# Nanobody substitutions against a PadR family transcriptional regulator

The target is a PadR family transcriptional regulator from Bradyrhizobium sp. Leo170.

Target sequence: MDQIGQLEQMVMLAIQRLHPSAYGISLQKELKVRTGREYSVGTIYAVLDKIERKGFVKPKQGEATPERGGRAKIYFNLTAQGQAALQASLSAIDNLRANTRFAPVMS

Starting nanobody, numbered sequentially along the chain: QVQLQESGGGLVQAGGSLRLSCAASGSISSLNYVGWYRQAPGKQREFVAISFRSITDYAGSVKGRFTISRDNAKNTVYLQMNSLEPEDTAVYYCNVIRGGKQYWGQGTQVTVSA

Predicted starting complex, target first:
């Protein structure tokens, strides 16, 4: 049973949010918008390589754009195994958060 | 450990072309991701290009002008840079990913004069 690291969880969630158009640059932008953190594209691809090796994502070649000799993009989708692993990881966190109190957030 | 050595940098006039090479230790056909980054003086290192199998992606600022490629027989990654502009001046770094870890070369200086 492989554990999912925090960045791996965030990337997998971002893949789900961006479906069907998740790739390195779009993932970087989504993570910045949603978490405020900026990760290099190289870091994003290193995580993608790792979770692909775990069987949690698969690359998919998208359609080329017409007329301009466009180049197909590669997109990443969660596998069924990846969705199950992500849901299990998030459920574990939710169970730990139950009835947990935090100080109010200061601006 | 993956060892990388860039070459092909130098001084070129605006509008010119340059081809960078990156020699990798061992077979590059076993590498899922190979790429190029650059760092201009006073700036953070930024993404330029990546190749995944036969598919490529580029930073918007270089799209249409730069082309990443690889030659598995020579264990070499290339960056063809056309229509160079002064803002392309930077140290260019080769990057590979193996087993989810990043490896970097030492960099090669590219200087584009106006």
């Amino acid at each position: 049973m492989d554990q999912i690291g925090q960045l791996e969880q965030m990337v997998m969630l971002a893949i789900q949010r961006l479906h069907p158009s998740a790739y390195g640059i779009s993932l970087q932008k989504e993570l910045k918008v949603r978490t405020g953190r900026e990760y290099s594209v190289g870091t994003i691809y290193a995580v993608l390589d790792k979770i692909e090796r775990k069987g949690f994502v698969k690359p998919k070649q998208g359609e080329a754009t017409p007329e301009r000799g466009g180049r197909a993009k590669i997109y990443f989708n969660l596998t069924a195994q990846g969705q199950a692993a992500l849901q299990a990881s998030l459920s574990a966190i939710d169970n730990l958060r139950a009835n947990t109190r935090f100080a109010p957030v200061m601006s | 450990q993956v060892q990388l050595q860039e070459s092909g940098g130098g001084l070129v006039q605006a509008g010119g072309s340059l081809r960078l090479s990156c020699a990798a230790s061992g077979s590059i056909s076993s590498l899922n991701y190979v790429g190029w980054y650059r760092q201009a003086p006073g700036k953070q290192r930024e993404f330029v290009a990546i190749s995944f199998r036969s598919i490529t992606d580029y930073a918007g600022s270089v799209k249409g002008r730069f082309t990443i490629s690889r030659d598995n027989a020579k264990n070499t990654v290339y960056l063809q840079m056309n229509s160079l502009e002064p803002e392309d001046t930077a140290v260019y770094y080769c990057n590979v990913i193996r087993g989810g870890k990043q490896y970097w070369g030492q960099g090669t200086q590219v200087t584009v004069s106006a």

All structures and changes in binding described here are computed predictions, not measurements.

## CDR2 position 52 and the CDR3 loop

Following p.Phe52Leu and p.Gln102Glu, the binder is predicted to bind less tightly than the starting design. Leu52 keeps phenylalanine's contact with target Ile74 but trades target Pro59 for Phe76. Glu102 still rests on target Gly42 and hydrogen-bonds to the backbone of Thr43. Binder Tyr33 and Gly100 both lose their hold on target Asp49, which may contribute to the decline. The starting design remains the incumbent, the best so far.

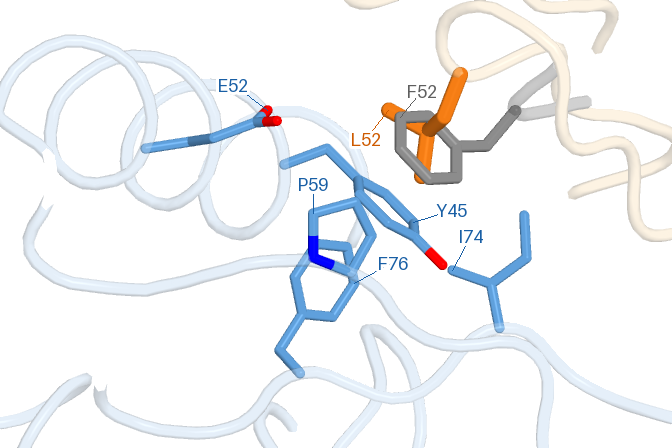
The p.Phe52Leu site, with the old side chain gray, the new one orange, and target residues including Pro59, Ile74 and Phe76 blue. Each close-up shows one of several predicted models, with close polar atoms joined by dashes; the description keeps to bonds found in a majority of the models.

The p.Phe52Ile and p.Gly99Asp variant shows better predicted binding and becomes the incumbent. Ile52 retains target Pro59 and Ile74 and adds Tyr45 and Phe76, a hydrophobic patch suited to an aliphatic side chain. Where glycine only grazed the target, Asp99 forms a salt bridge with its Arg53. Binder Tyr33 gains target Leu48, Glu52 and Phe76, although binder Asn32, Tyr37 and Gln102 lose hydrogen bonds. Either substitution could drive the gain.

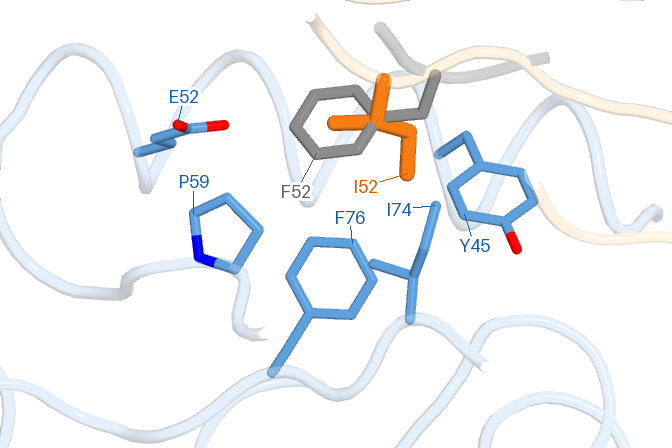
The p.Phe52Ile site beside target Tyr45, Pro59, Ile74 and Phe76.

## Loops around the target helix at Asp49

Predicted binding after p.Tyr33Val and p.Asp57Lys: greatly reduced. The candidate cannot be placed reliably on the target. In the incumbent, Tyr33 lies against target Tyr45, Leu48, Asp49 and Phe76 and hydrogen-bonds to Glu52, while binder Asp57 pairs with target Lys73. Valine lacks tyrosine's reach and hydroxyl, and lysine would bring like charges together, so both are plausible causes.

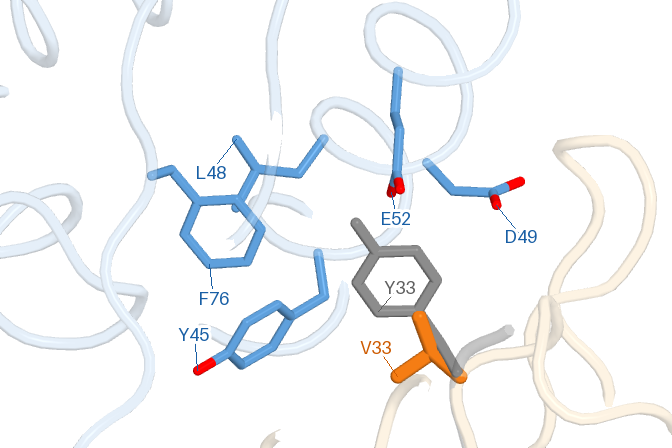
The p.Tyr33Val variant laid onto the incumbent's pose, with target Tyr45, Leu48, Asp49, Glu52 and Phe76.

Entry for p.Asp99Asn with p.Gln102Phe. Predicted verdict: severely impaired binder. Asparagine removes the charge that pairs with target Arg53, and phenylalanine puts a bulky ring where glutamine meets target Gly42. Lost attraction or crowding could be responsible, but no dependable complex emerges to distinguish them.

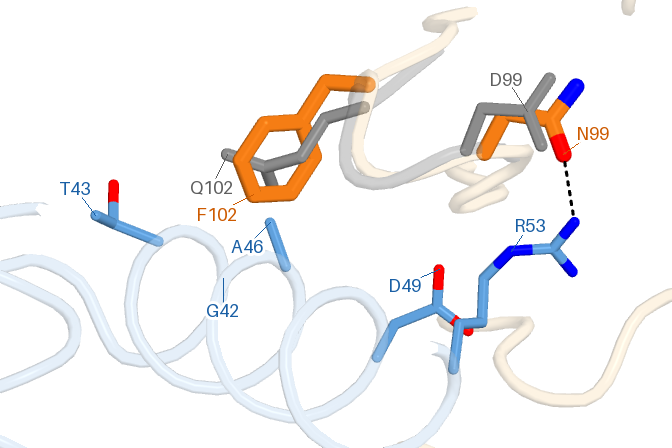
The p.Asp99Asn and p.Gln102Phe sites with target Gly42, Thr43, Asp49 and Arg53.

Following p.Asn32Arg and p.Gly100Asn, the binder is expected to bind far less tightly. The incumbent's Asn32 only brushes target Asp49 and Glu52, whereas its Gly100 backbone hydrogen-bonds to Asp49. Arginine might seem suited to those acids, but the candidate's placement is too uncertain to show any pairing. A side chain at position 100 may disturb a loop shape that glycine permits.

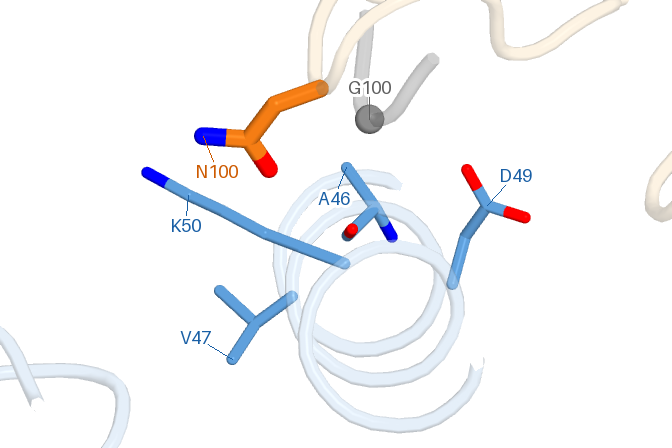
The p.Gly100Asn site near target Ala46, Val47, Asp49 and Lys50.

The p.Asn32Arg and p.Tyr33Glu variant shows much poorer computed binding, with no trustworthy bound arrangement. Glutamate gives up Tyr33's aromatic packing and would bring negative charge toward target Asp49 and Glu52. That is a plausible cause, but binder Arg32 is shared with the previous candidate and may be harmful too.

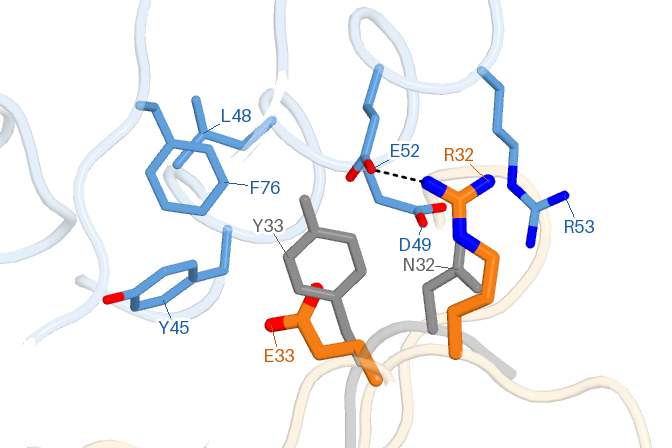
The p.Asn32Arg and p.Tyr33Glu sites with target Tyr45, Asp49, Glu52 and Arg53.

## The CDR2 face and CDR3 contacts

Predicted binding after p.Ile52Val and p.Tyr58Trp: improved. The smaller Val52 keeps target Tyr45 and Ile74 while releasing Pro59 and Phe76. Trp58 extends tyrosine's contact with target Arg71 to Arg68, as suits a broad ring beside arginines. Binder Asp99 also gains a backbone hydrogen bond to target Asp49. The substitutions' effects cannot be separated, and both pass into the new incumbent.

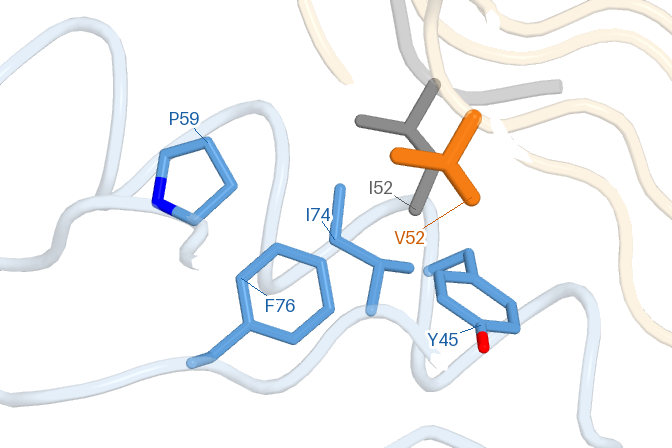
The p.Ile52Val site among target Tyr45, Pro59, Ile74 and Phe76.

Entry for p.Gly100Thr alone. Modelled verdict: strongly impaired binder. Thr100 preserves the backbone hydrogen bond to target Asp49 and adds packing against Lys50, while binder Asp57 gains a hydrogen bond to target Tyr45. However, binder Val52 leaves target Ile74, and binder Asp99 loses its backbone bond to Asp49. These exchanges hardly explain so large a drop; the loop may need glycine's small size or backbone freedom.

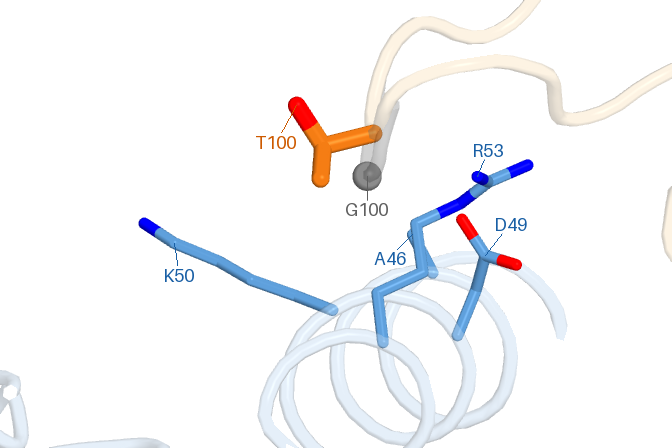
The p.Gly100Thr site beside target Ala46, Asp49, Lys50 and Arg53.

Following p.Arg53Leu and p.Asp57Glu, the binder is predicted to bind about as tightly as the incumbent, which stays. Binder position 53 exchanges a salt bridge to target Glu52 for packing against Ile74, keeping Pro59. Glu57 abandons target Lys73 for Tyr23, and binder Ile55 picks up target Ala72. New packing may offset the lost charge pairs.

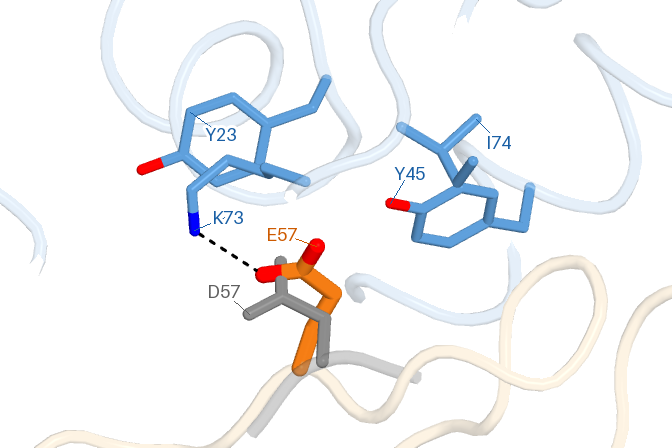
The p.Asp57Glu site with target Tyr23, Tyr45, Lys73 and Ile74.

The p.Ile50Trp and p.Ile55His variant shows much poorer predicted binding. Trp50 keeps target Tyr45 and reaches Val41; His55 keeps target Gln61 and Ile74 and hydrogen-bonds to the Ala72 backbone. Binder Asp99 loses its backbone bond to target Asp49, but the contacts otherwise give little warning. Accommodating tryptophan or burying a polar histidine may cost more than the additions return.

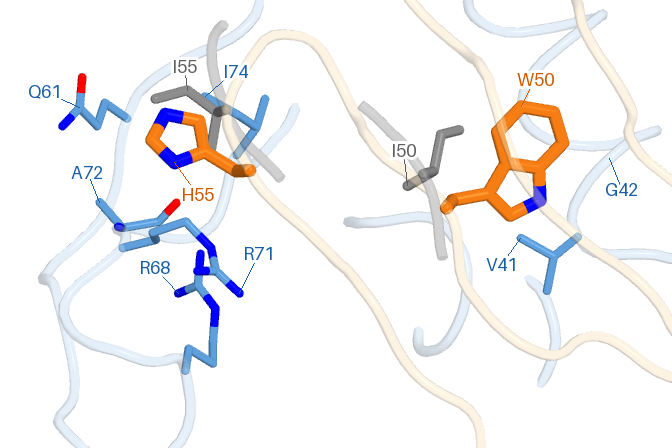
The p.Ile50Trp and p.Ile55His sites with target Val41, Gln61, Ala72 and Ile74.

Computed binding after p.Val52Tyr and p.Gln102Tyr: sharply reduced, with no convincing placement on the target. The incumbent's Val52 sits against target Tyr45 and Ile74, and its Gln102 against target Gly42. Position 52 accommodated phenylalanine at the start, so ring size alone is a weak explanation there. The added hydroxyl, or another aromatic at 102, may be the difficulty.

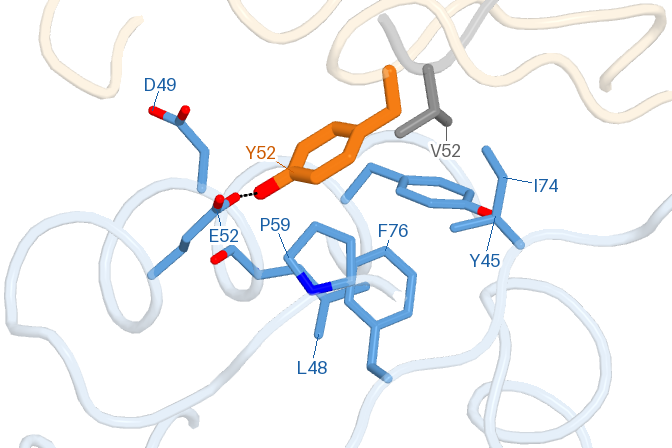
The p.Val52Tyr site near target Tyr45, Pro59, Ile74 and Phe76.

## CDR2 along the target's strands and arginine-rich loop

Entry for p.Ile55Leu alone. Predicted verdict: improved binder, and the new incumbent. Leu55 holds isoleucine's contacts with target Gln61 and Ile74 and extends to Pro59 and Lys60. Binder Asp57 gains a hydrogen bond to the target Ile74 backbone, and binder Phe47 meets target Tyr45, though the backbone bond from binder Asp99 to target Asp49 goes. Moving the branch point outward appears to fit the strands better without adding bulk.

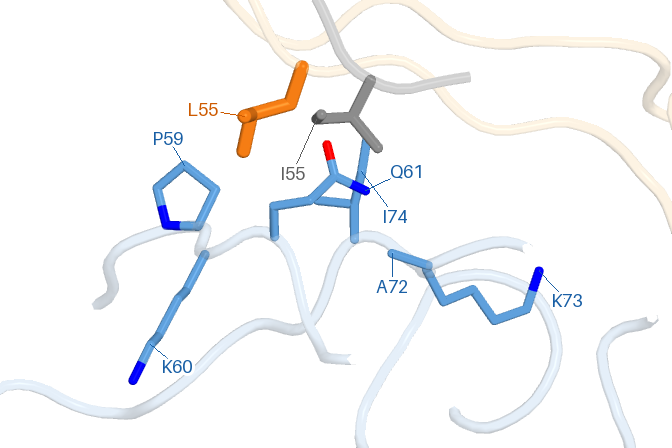
The p.Ile55Leu site against target Pro59, Lys60, Gln61 and Ile74.

Following p.Asp57Met and p.Trp58Tyr, the binder is expected to bind much less tightly. The incumbent's Asp57 now forms a salt bridge with target Arg68, lies against Lys73 and Ile74, and bonds to the Ile74 backbone. Neutral Met57 replaces all this with packing against target Tyr45. Tyr58 has no stable contact where tryptophan met target Arg71, and binder framework residues Tyr37 and Phe47 lose packing too.

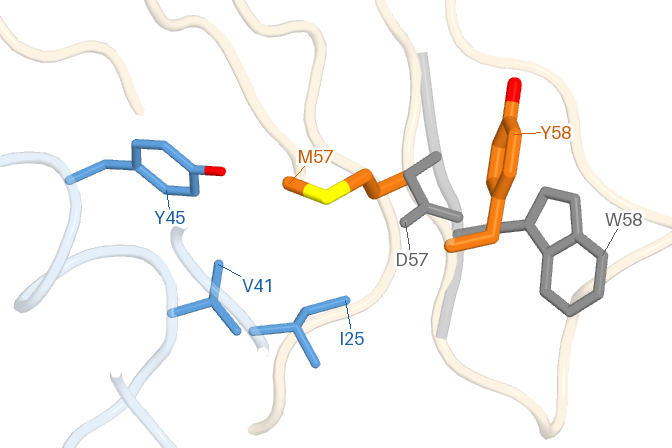
The p.Asp57Met and p.Trp58Tyr sites, with the old binder laid onto the new pose beside target Ile25, Val41 and Tyr45.

The p.Trp58Tyr and p.Ala59Val variant shows better modelled binding and takes over as incumbent. Tyr58 keeps the packing against target Arg71 and hydrogen-bonds through its backbone to Arg68, while binder Thr56 loses a bond to Arg71. Neither alanine nor valine at 59 touches the target steadily, so any contribution there is probably indirect. Tyrosine's acceptance here points to Met57 as the likelier problem in the previous candidate.

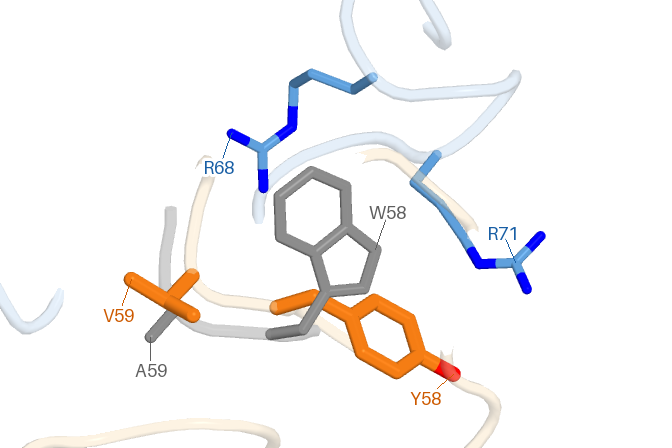
The p.Trp58Tyr and p.Ala59Val sites with target Arg68 and Arg71.

Predicted binding after p.Arg53Ser and p.Asp57Phe: greatly reduced, with no reliable complex. The substitutions remove the binder charges that pair with target Glu52 and Arg68, respectively. Since leucine at 53 was tolerated alongside an acidic Glu57, replacing the acid with a ring is the stronger suspect, although serine is not tested alone.

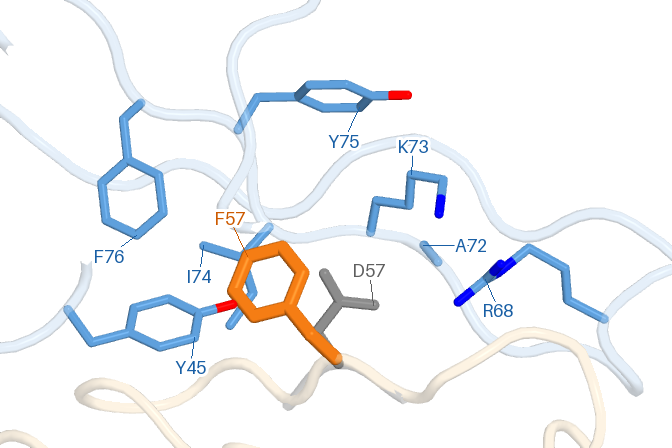
The p.Asp57Phe variant laid onto the incumbent's pose, with target Tyr45, Arg68, Lys73 and Ile74.

## Contacts with target Tyr45 and Asp49

Entry for p.Ile50Tyr with p.Gly100Trp. Computed verdict: severely impaired binder. Large rings replace binder Ile50, which rests on target Tyr45, and binder Gly100, whose backbone bonds to target Asp49. The bound geometry is unresolved, but crowding would fit the earlier losses with larger residues at both positions. Neither substitution is kept.

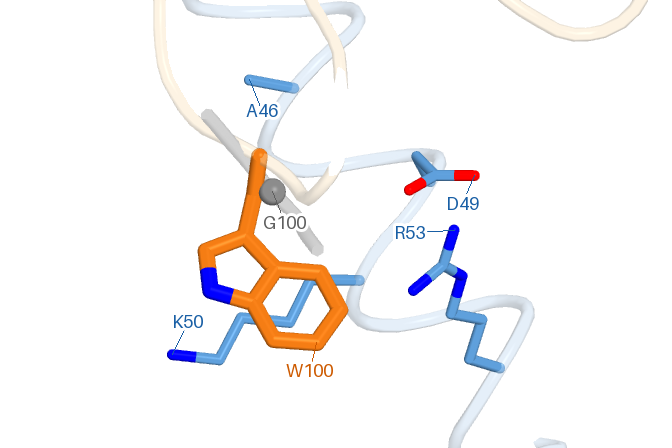
The p.Gly100Trp site beside target Ala46, Asp49, Lys50 and Arg53.

## The whole interface

The best design carries p.Phe52Val, p.Ile55Leu, p.Ala59Val and p.Gly99Asp, with position 58 back at tyrosine. Its interface is confidently modelled, and it is predicted to bind far better than the start.

Final sequence: QVQLQESGGGLVQAGGSLRLSCAASGSISSLNYVGWYRQAPGKQREFVAISVRSLTDYVGSVKGRFTISRDNAKNTVYLQMNSLEPEDTAVYYCNVIRDGKQYWGQGTQVTVSA

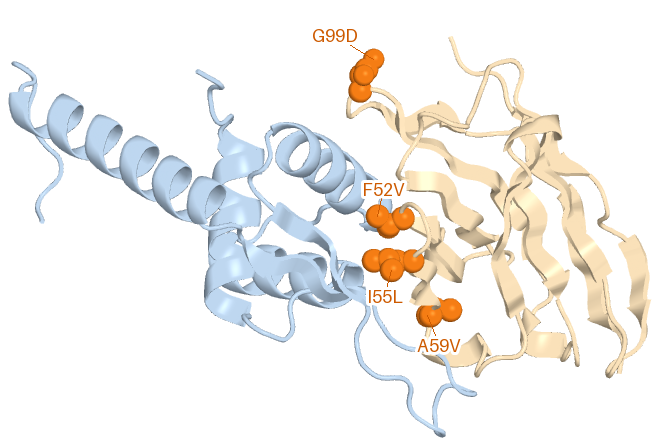
The final complex, with the target pale blue, the binder pale orange, and side chains that differ from the start as orange spheres.

Against the target's Tyr45 and neighbouring strands, the predictions favor moderate aliphatic side chains: binder Ile50, Val52 and Leu55, the last being the only gain isolated by a single substitution. Along the target helix, they favor keeping binder Tyr33 for its ring and hydroxyl, Gly100 for its backbone approach to target Asp49, and Gln102 beside target Gly42 and Thr43. Binder Tyr37, Phe47 and Ile97 supply further packing but are never varied.

Toward the target's basic loop, the predictions favor an acid at binder 57 and an aromatic at 58. Binder Arg53 pairs with target Glu52 but appears replaceable in some contexts. Binder Asp99 arrives with a gain, although its salt bridge is absent from the final contacts.

The clearest thing to avoid is a side chain at binder 100. Paired substitutions also argue against losing Tyr33, placing arginine at 32, removing the acid at 57, or putting large rings at 50 or 102. Added contacts alone do not ensure better predicted binding.